User: The target is a PTS EIIA type-1 domain-containing protein from Lachnospiraceae.

Target sequence: MFGLFKKKKNSFLSPMKGKAVSIKEVPDETFSSEMLGRGVAVIPSEGLVTSPANGKVTMVFETLHALSILADTGEEILIHIGLDTVKMNGEGFSSFVKPGDIVKAKDPLIQADLEKIKSAGFNPVTIMLVCNSADFKSVESITDISVTNDNEILVVIPN

Starting nanobody, numbered sequentially along the chain: QVQLQESGGGLVAAGGSLRLSCAASGNILNFLKVGWYRQAPGKERELVASIIGYIGKKYADSVKGRFTISRDNAKNTVYLAMASLKPEDTAVYYCAAGTFSGSKSSGGDFGQLEYWGQGTQVTVSS

Predicted structure:
């Protein structure tokens, strides 16, 4: 570990309470192939989704199951709640934010109803990925741990 | 229902510039991925440039440094600025967009694309 270079990494908090797991283990090739970017997944225990970083909300999907934040450090973070949950047409989701809002780490973003997601037949696993992963030297995850929104689970090393 | 309409194609001399526009009838903020693709006669359709999210841009090697993709969410429009055009850029250019479906999508340059425009012809004369 080189103490002189410690400030050359950017860390991102878990967006939900639960268990952090590898994005490559998500049963959906859209995410597990990393074609949308590198990231991490969380198997959630609670439905509150919070900001992983200080930044600006850039997109909120009309169906409220996904949103993106441009972090102050330049990463575009996509948070996608559950698999196939666009098909819920917004049912089970409510948003605290809209595009253009400035947010701080841990600010509430979306309240998801995990029981409604599961009862509708969908997997609630939630993905957090960096859309512009190619702009950075590396995007690494911290997985196989229990997390809250106080835990760093994604680390970006800029070029 | 989403419809995509390209404009701005035409005939241009080598070394010239064009700007393609893609107007969406639906709210483009709902699209995870937007992009420009092209197909020359007798060739397969190929990626030119795409955006995942708001700023996650990707370009084909053949157009890097000459082409710029952008999206204007207020105008519900995606653009392709093309500079230093070459005869090899002659093709029909298609706008494409997709929401996230979350299941059964394949990866690659054509993944996450649900809607396609009709295309606009770009012809670069030497």
């Amino acid at each position: 570990m080189f103490g002189l270079f410690k400030k050359k990494k950017n860390s991102f908090l878990s967006p939900m309470k639960g268990k952090a797991v590898s994005i490559k283990e998500v049963p959906d090739e859209t995410f597990s192939s990393e074609m949308l970017g590198r990231g991490v997944a969380v198997i959630p225990s609670e439905g509150l989704v919070t900001s992983p970083a200080n930044g600006k909300v850039t997109m909120v999907f009309e169906t409220l199951h996904a949103l993106s934040i441009l972090a102050d450090t330049g990463e575009e973070i996509l948070i996608h709640i559950g698999l196939d949950t666009v098909k819920m047409n917004g049912e089970g989701f409510s948003s605290f934010v809209k595009p253009g809002d400035i947010v701080k780490a841990k600010d509430p973003l979306i309240q998801a109803d995990l029981e409604k997601i599961k009862s509708a037949g969908f997997n609630p696993v939630t993905i957090m990925l960096v859309c512009n992963s190619a702009d950075f030297k590396s995007v690494e995850s911290i997985t196989d741990i229990s997390v809250t929104n106080d835990n760093e689970i994604l680390v970006v090393i800029p070029n | 229902q989403v419809q995509l309409q390209e404009s701005g194609g035409g005939l241009v001399a080598a070394g010239g510039s064009l700007r393609l526009s893609c107007a969406a009838s639906g709210n483009i903020l709902n699209f995870l991925k937007v992009g420009w693709y092209r197909q020359a006669p007798g060739k397969e359709r190929e990626l030119v440039a795409s955006i995942i999210g708001y700023i996650g841009k990707k370009y084909a090697d053949s157009v890097k440094g000459r082409f710029t993709i952008s999206r204007d969410n207020a105008k519900n429009t995606v653009y392709l600025a093309m500079a230093s055009l070459k005869p090899e850029d002659t093709a029909v250019y298609y706008c494409a967009a997709g929401t996230f479906s979350g299941s059964k999508s394949s990866g690659g340059d054509f993944g996450q694309l649900e809607y396609w425009g009709q295309g606009t012809q770009v012809t670069v004369s030497s």

All effects on binding here come from predicted structures, not from experiments.

What does N30D do in the binder's CDR1?

Advisor: The predicted effect is strongly negative. N30 hydrogen-bonds to target E62 and its backbone, whereas the mutant cannot be placed reliably. Aspartate probably repels that glutamate.

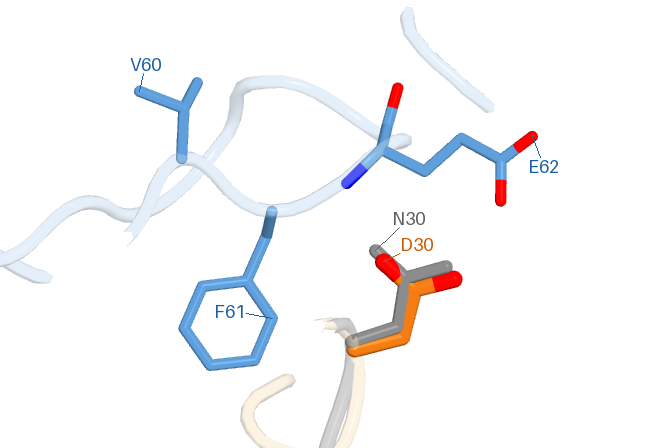
N30D laid onto the earlier pose near target V60, F61 and E62, with the old side chain gray, the new one orange and target residues blue. Throughout, dashed lines are the polar contacts of just the one model drawn; only those that persist from model to model count as bonds in the text.

User: What about L32W/G53K/G108L on the starting design?

Advisor: This is computed to be highly unfavorable, with no dependable pose. L32 in CDR1 rests on target L36, F61 and L78, while G53 in CDR2 and G108 in CDR3 only graze the target. All three replacements add bulk, so crowding is plausible, but none can be singled out.

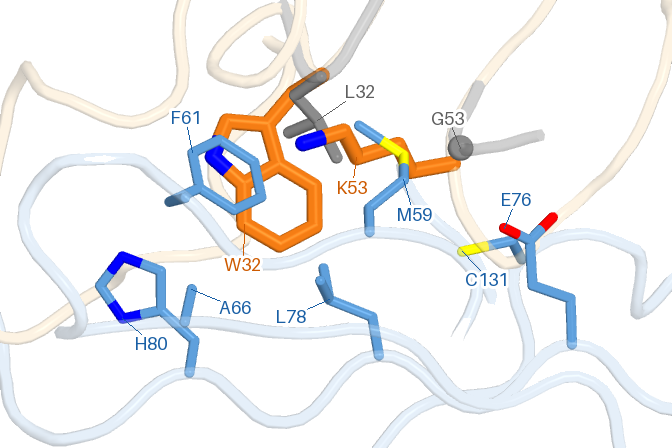
L32W and G53K laid onto the earlier pose, near target M59, F61, E76 and L78.

User: And L29P/L32M/G56S?

Advisor: Again the predicted effect is strongly negative, and the pose is uncertain. Methionine changes the shape of L32's hydrophobic contact. Proline and serine may restrict the loops where L29 brushes target M59 and G56 brushes target E76, C131 and N132.

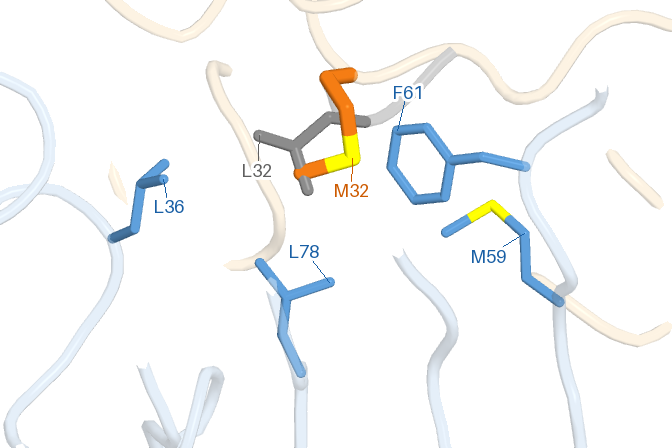
L32M beside target L36, M59, F61 and L78.

User: What does G102S do in CDR3?

Advisor: It is computed to be neutral, so the starting design stays. Glycine skims target D28 and D84, and serine skims only D84, suggesting that little depends on this contact.

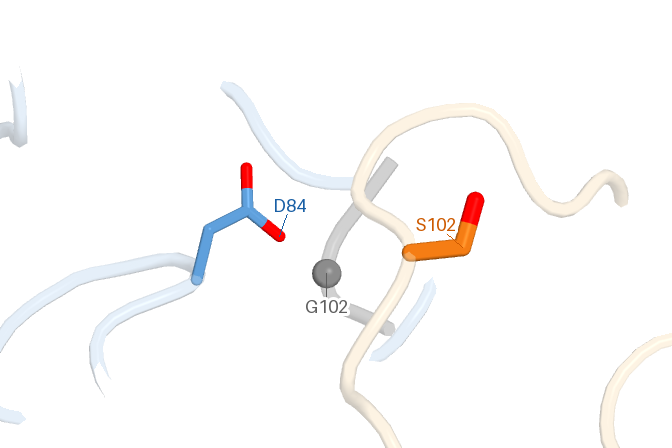
G102S near target D84, with the old binder laid onto the new pose.

User: How does G53S/F100L/G102S fare?

Advisor: The predicted effect is negative, with no trustworthy pose. F100 in CDR3 lies against target T30, F31, L36 and H80, which leucine may cover less well. Serine could also crowd binder position 53, near target M59, E76 and C131. G102S, neutral alone, is the least likely cause.

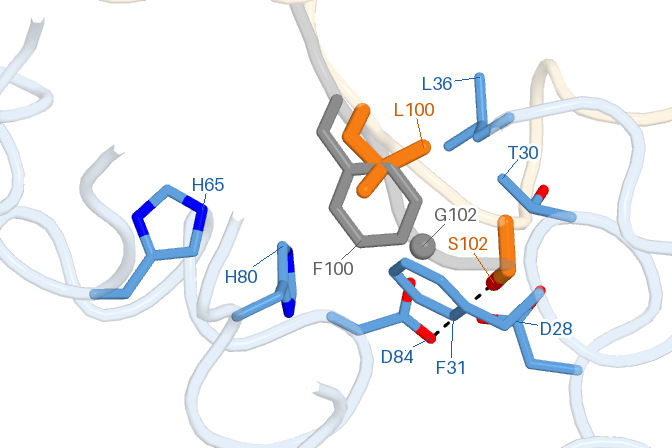
F100L and G102S near target T30, F31, L36, H80 and D84.

User: What happens with I55Y in CDR2?

Advisor: It is computed to be favorable, giving the best design so far. Tyrosine keeps isoleucine's backbone hydrogen bond to target E76 and its packing against E76 and N132, and also reaches L70. That broader coverage apparently outweighs some lost contacts between binder N30 and target E62, and between binder Q112 and target T30.

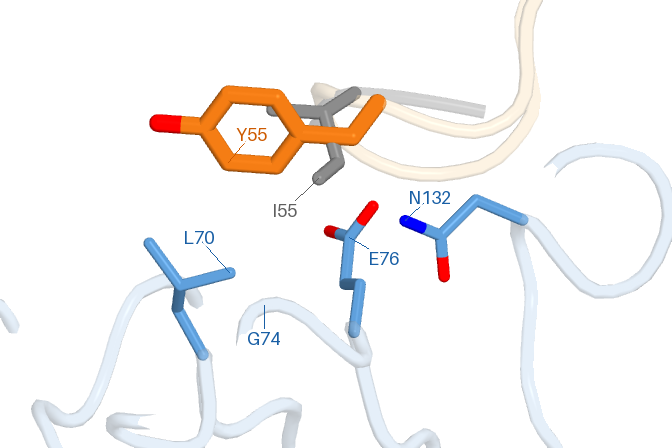
I55Y with target L70, G74, E76 and N132.

User: With Y55 kept, what about F31I/L32F/L113V?

Advisor: The predicted effect is sharply negative, and no reliable pose emerges. Binder F31 and L113 have no persistent target contacts, though they may support the loops. L32 sits against target F61 and L78, where a ring may lack room in this design.

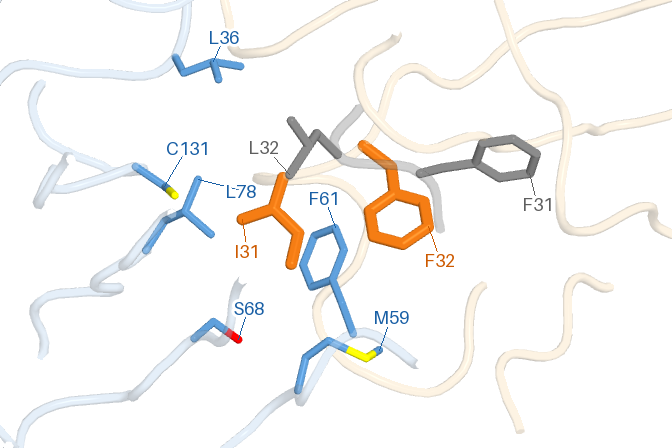
L32F and F31I near target L36, M59, F61 and L78.

User: And L29S/Y54F/S103L?

Advisor: The predicted effect is positive, and this becomes the best design so far. In CDR2, F54 retains tyrosine's packing on target T58 and M59 and its backbone hydrogen bond to E76, so the hydroxyl seems dispensable. S29 still brushes target M59, while L103 loses serine's faint contact with target D84. The pose shifts, bringing binder F100 against target F61, H65 and A66. That may explain the gain, but no single mutation can be credited.

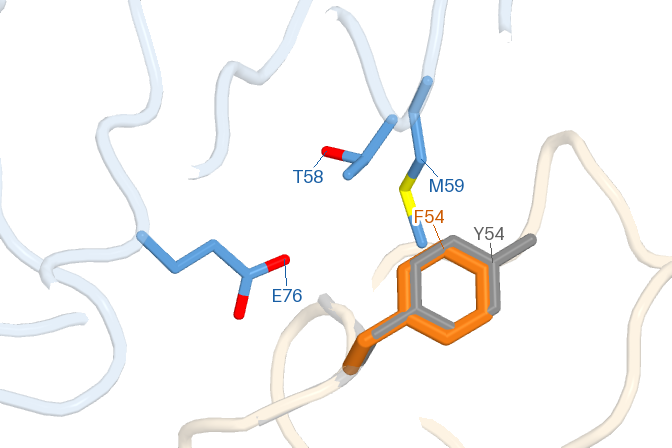
Y54F with target T58, M59 and E76.

User: Building on that, what does Y55K/S101W/S105F do?

Advisor: It is computed to be very unfavorable, leaving the binder's placement uncertain. Lysine removes the ring that covers target L70, E76 and N132. In CDR3, large aromatics replace serines that merely graze target V86 and M35. Either lost packing or added bulk could be responsible.

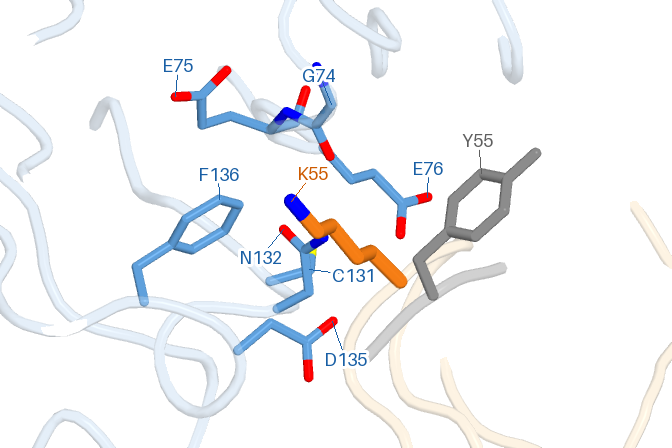
Y55K laid onto the earlier pose, near target E76, C131, N132 and D135.

User: How about S29M/G56V/F100I?

Advisor: The predicted effect is strongly negative, again without a credible pose. F100 now spans target F61, H65, A66, L78, H80 and V86, a surface that branched isoleucine may fit poorly. M29 and V56 also add bulk at lightly touching positions, so the cause is unresolved.

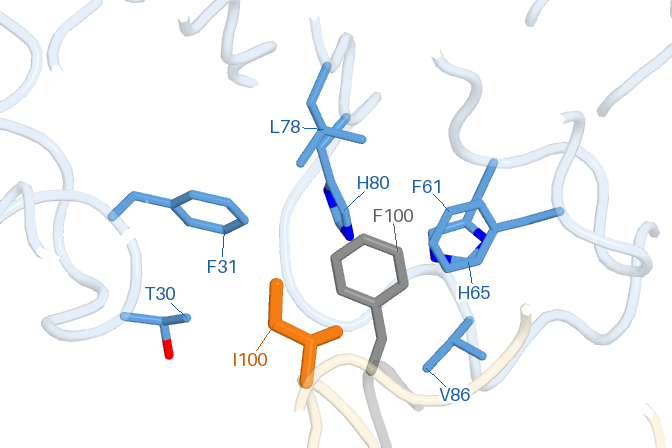
F100I among target F61, H65, L78, H80 and V86.

User: What does N30D do on the best design so far?

Advisor: It is computed to be unfavorable. Here N30 hydrogen-bonds to both the side chain and backbone of target E62. Aspartate keeps the backbone bond and the packing, but trades the side-chain bond for two negative charges close together, supporting the earlier inference of repulsion. Binder F100 also loses target V86.

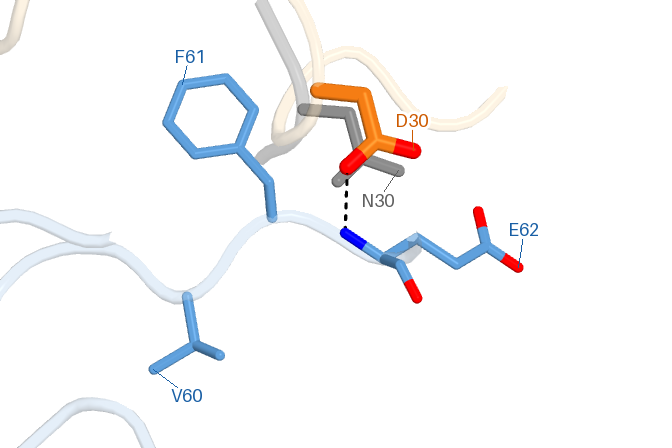
N30D beside target V60, F61 and E62.

User: And L32F alone?

Advisor: Its predicted effect is strongly negative. Leucine contacts target L36 and F61, while phenylalanine contacts M59, F61, L78 and C131, and binder F100 loses target V86. The wider contact does not help, perhaps because F32 and F100 compete for space around target F61 and L78.

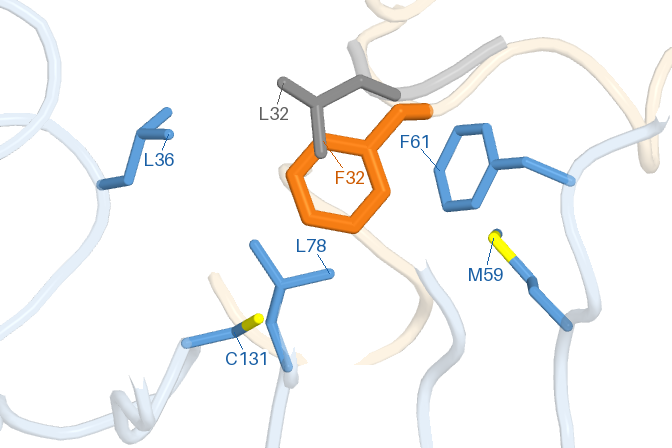
L32F with target L36, M59, F61, L78 and C131.

User: What about L32F/F100G/S101G?

Advisor: This is computed to be favorable and takes over as the best design so far. F32 again covers target M59, F61, L78 and C131, but G100 gives up the ring's broad packing and only brushes F61. G101 lightly touches target H65 and V86. Binder S105 gains packing and a backbone hydrogen bond with target T30.

Since L32F alone is unfavorable, the glycines together make the difference. They probably free room for F32 and let CDR3 settle differently, though their separate roles are unknown.

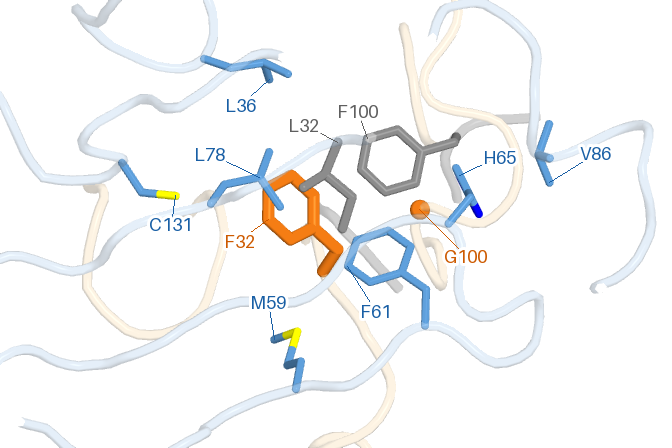
L32F and F100G with target M59, F61, H65, L78, V86 and C131.

User: Keeping those three, what does V34M/I52V/K104Y do?

Advisor: The predicted effect is markedly negative. In CDR2, V52 touches target L36 and C131 just as I52 does, and binder position 34 has no steady target contact before or after. Y104 removes the lysine's like-charge approach to target K87 but finds no partner. The pose shifts and binder S105 loses target T30, which may matter, although the local contacts do not explain the shift.

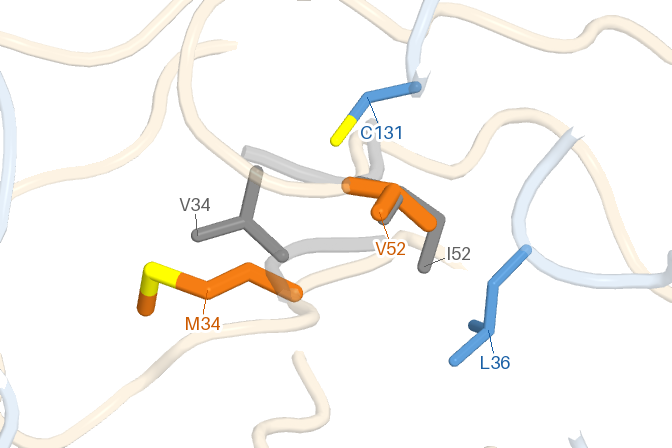
I52V and V34M, with target L36 and C131.

User: What about S105G by itself?

Advisor: It is computed to be unfavorable. Serine packs against target E29 and T30, with a backbone hydrogen bond to T30, while glycine holds neither. The pose moves, and new contacts from binder K58 to the backbone of target M35 and from binder F110 to target L36 do not compensate. Serine seems to help anchor CDR3.

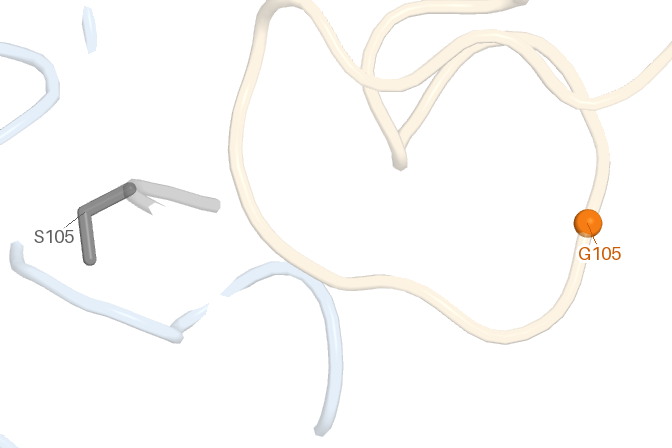
S105G, with the old binder laid onto the new pose and no target residue close enough to draw.

User: And I52V/S105L/G107P?

Advisor: The predicted effect is strongly negative. V52 keeps target L36 and C131, and binder position 107 stays clear of the target. L105 packs on target E29 and M35 but loses T30, despite which binder N30 gains a bond to the backbone of target E62. Losing T30 fits the previous two designs, though proline's rigidity or valine's smaller size could contribute.

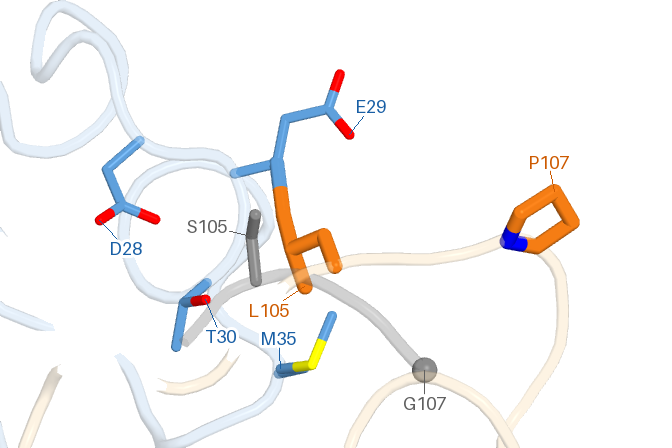
S105L and G107P near target D28, E29, T30 and M35.

User: Which design is best overall, and what does this target want?

Advisor: The best carries L29S/L32F/Y54F/I55Y/F100G/S101G/S103L. It is computed to be far more favorable than the start, with a confidently predicted interface.

Final sequence: QVQLQESGGGLVAAGGSLRLSCAASGNISNFFKVGWYRQAPGKERELVASIIGFYGKKYADSVKGRFTISRDNAKNTVYLAMASLKPEDTAVYYCAAGTGGGLKSSGGDFGQLEYWGQGTQVTVSS

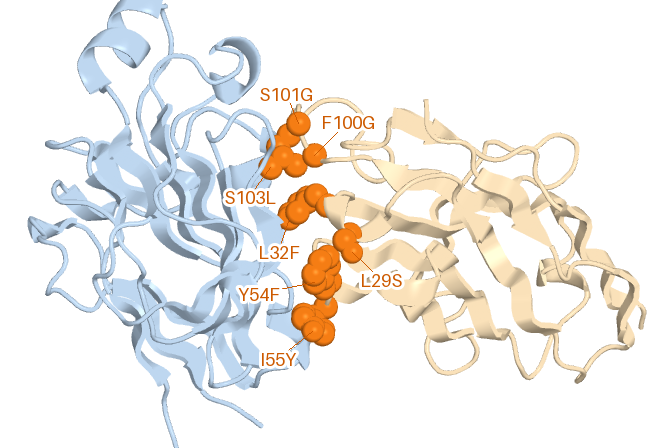
The final complex, with the target pale blue, the binder pale orange and side chains that differ from the start as orange spheres.

The predictions favor hydrophobic coverage around target F61. Binder F32 covers M59, F61, L78 and C131, with L103 on F61 and H80, but that ring is favorable only alongside glycines at binder positions 100 and 101.

In CDR2, they favor aromatics: F54 on target T58 and M59, and Y55 on target L70, E76 and N132, both making backbone hydrogen bonds to E76. I52 supplies aliphatic contact with target L36 and C131. In CDR3, they favor a small serine at 105 against target E29 and T30.

They argue against a negative charge at binder position 30 near target E62, against pairing F32 with F100, and against losing the T30 contact. Larger residues at binder G53 and G56 also warrant caution, though these appear only in combined mutations.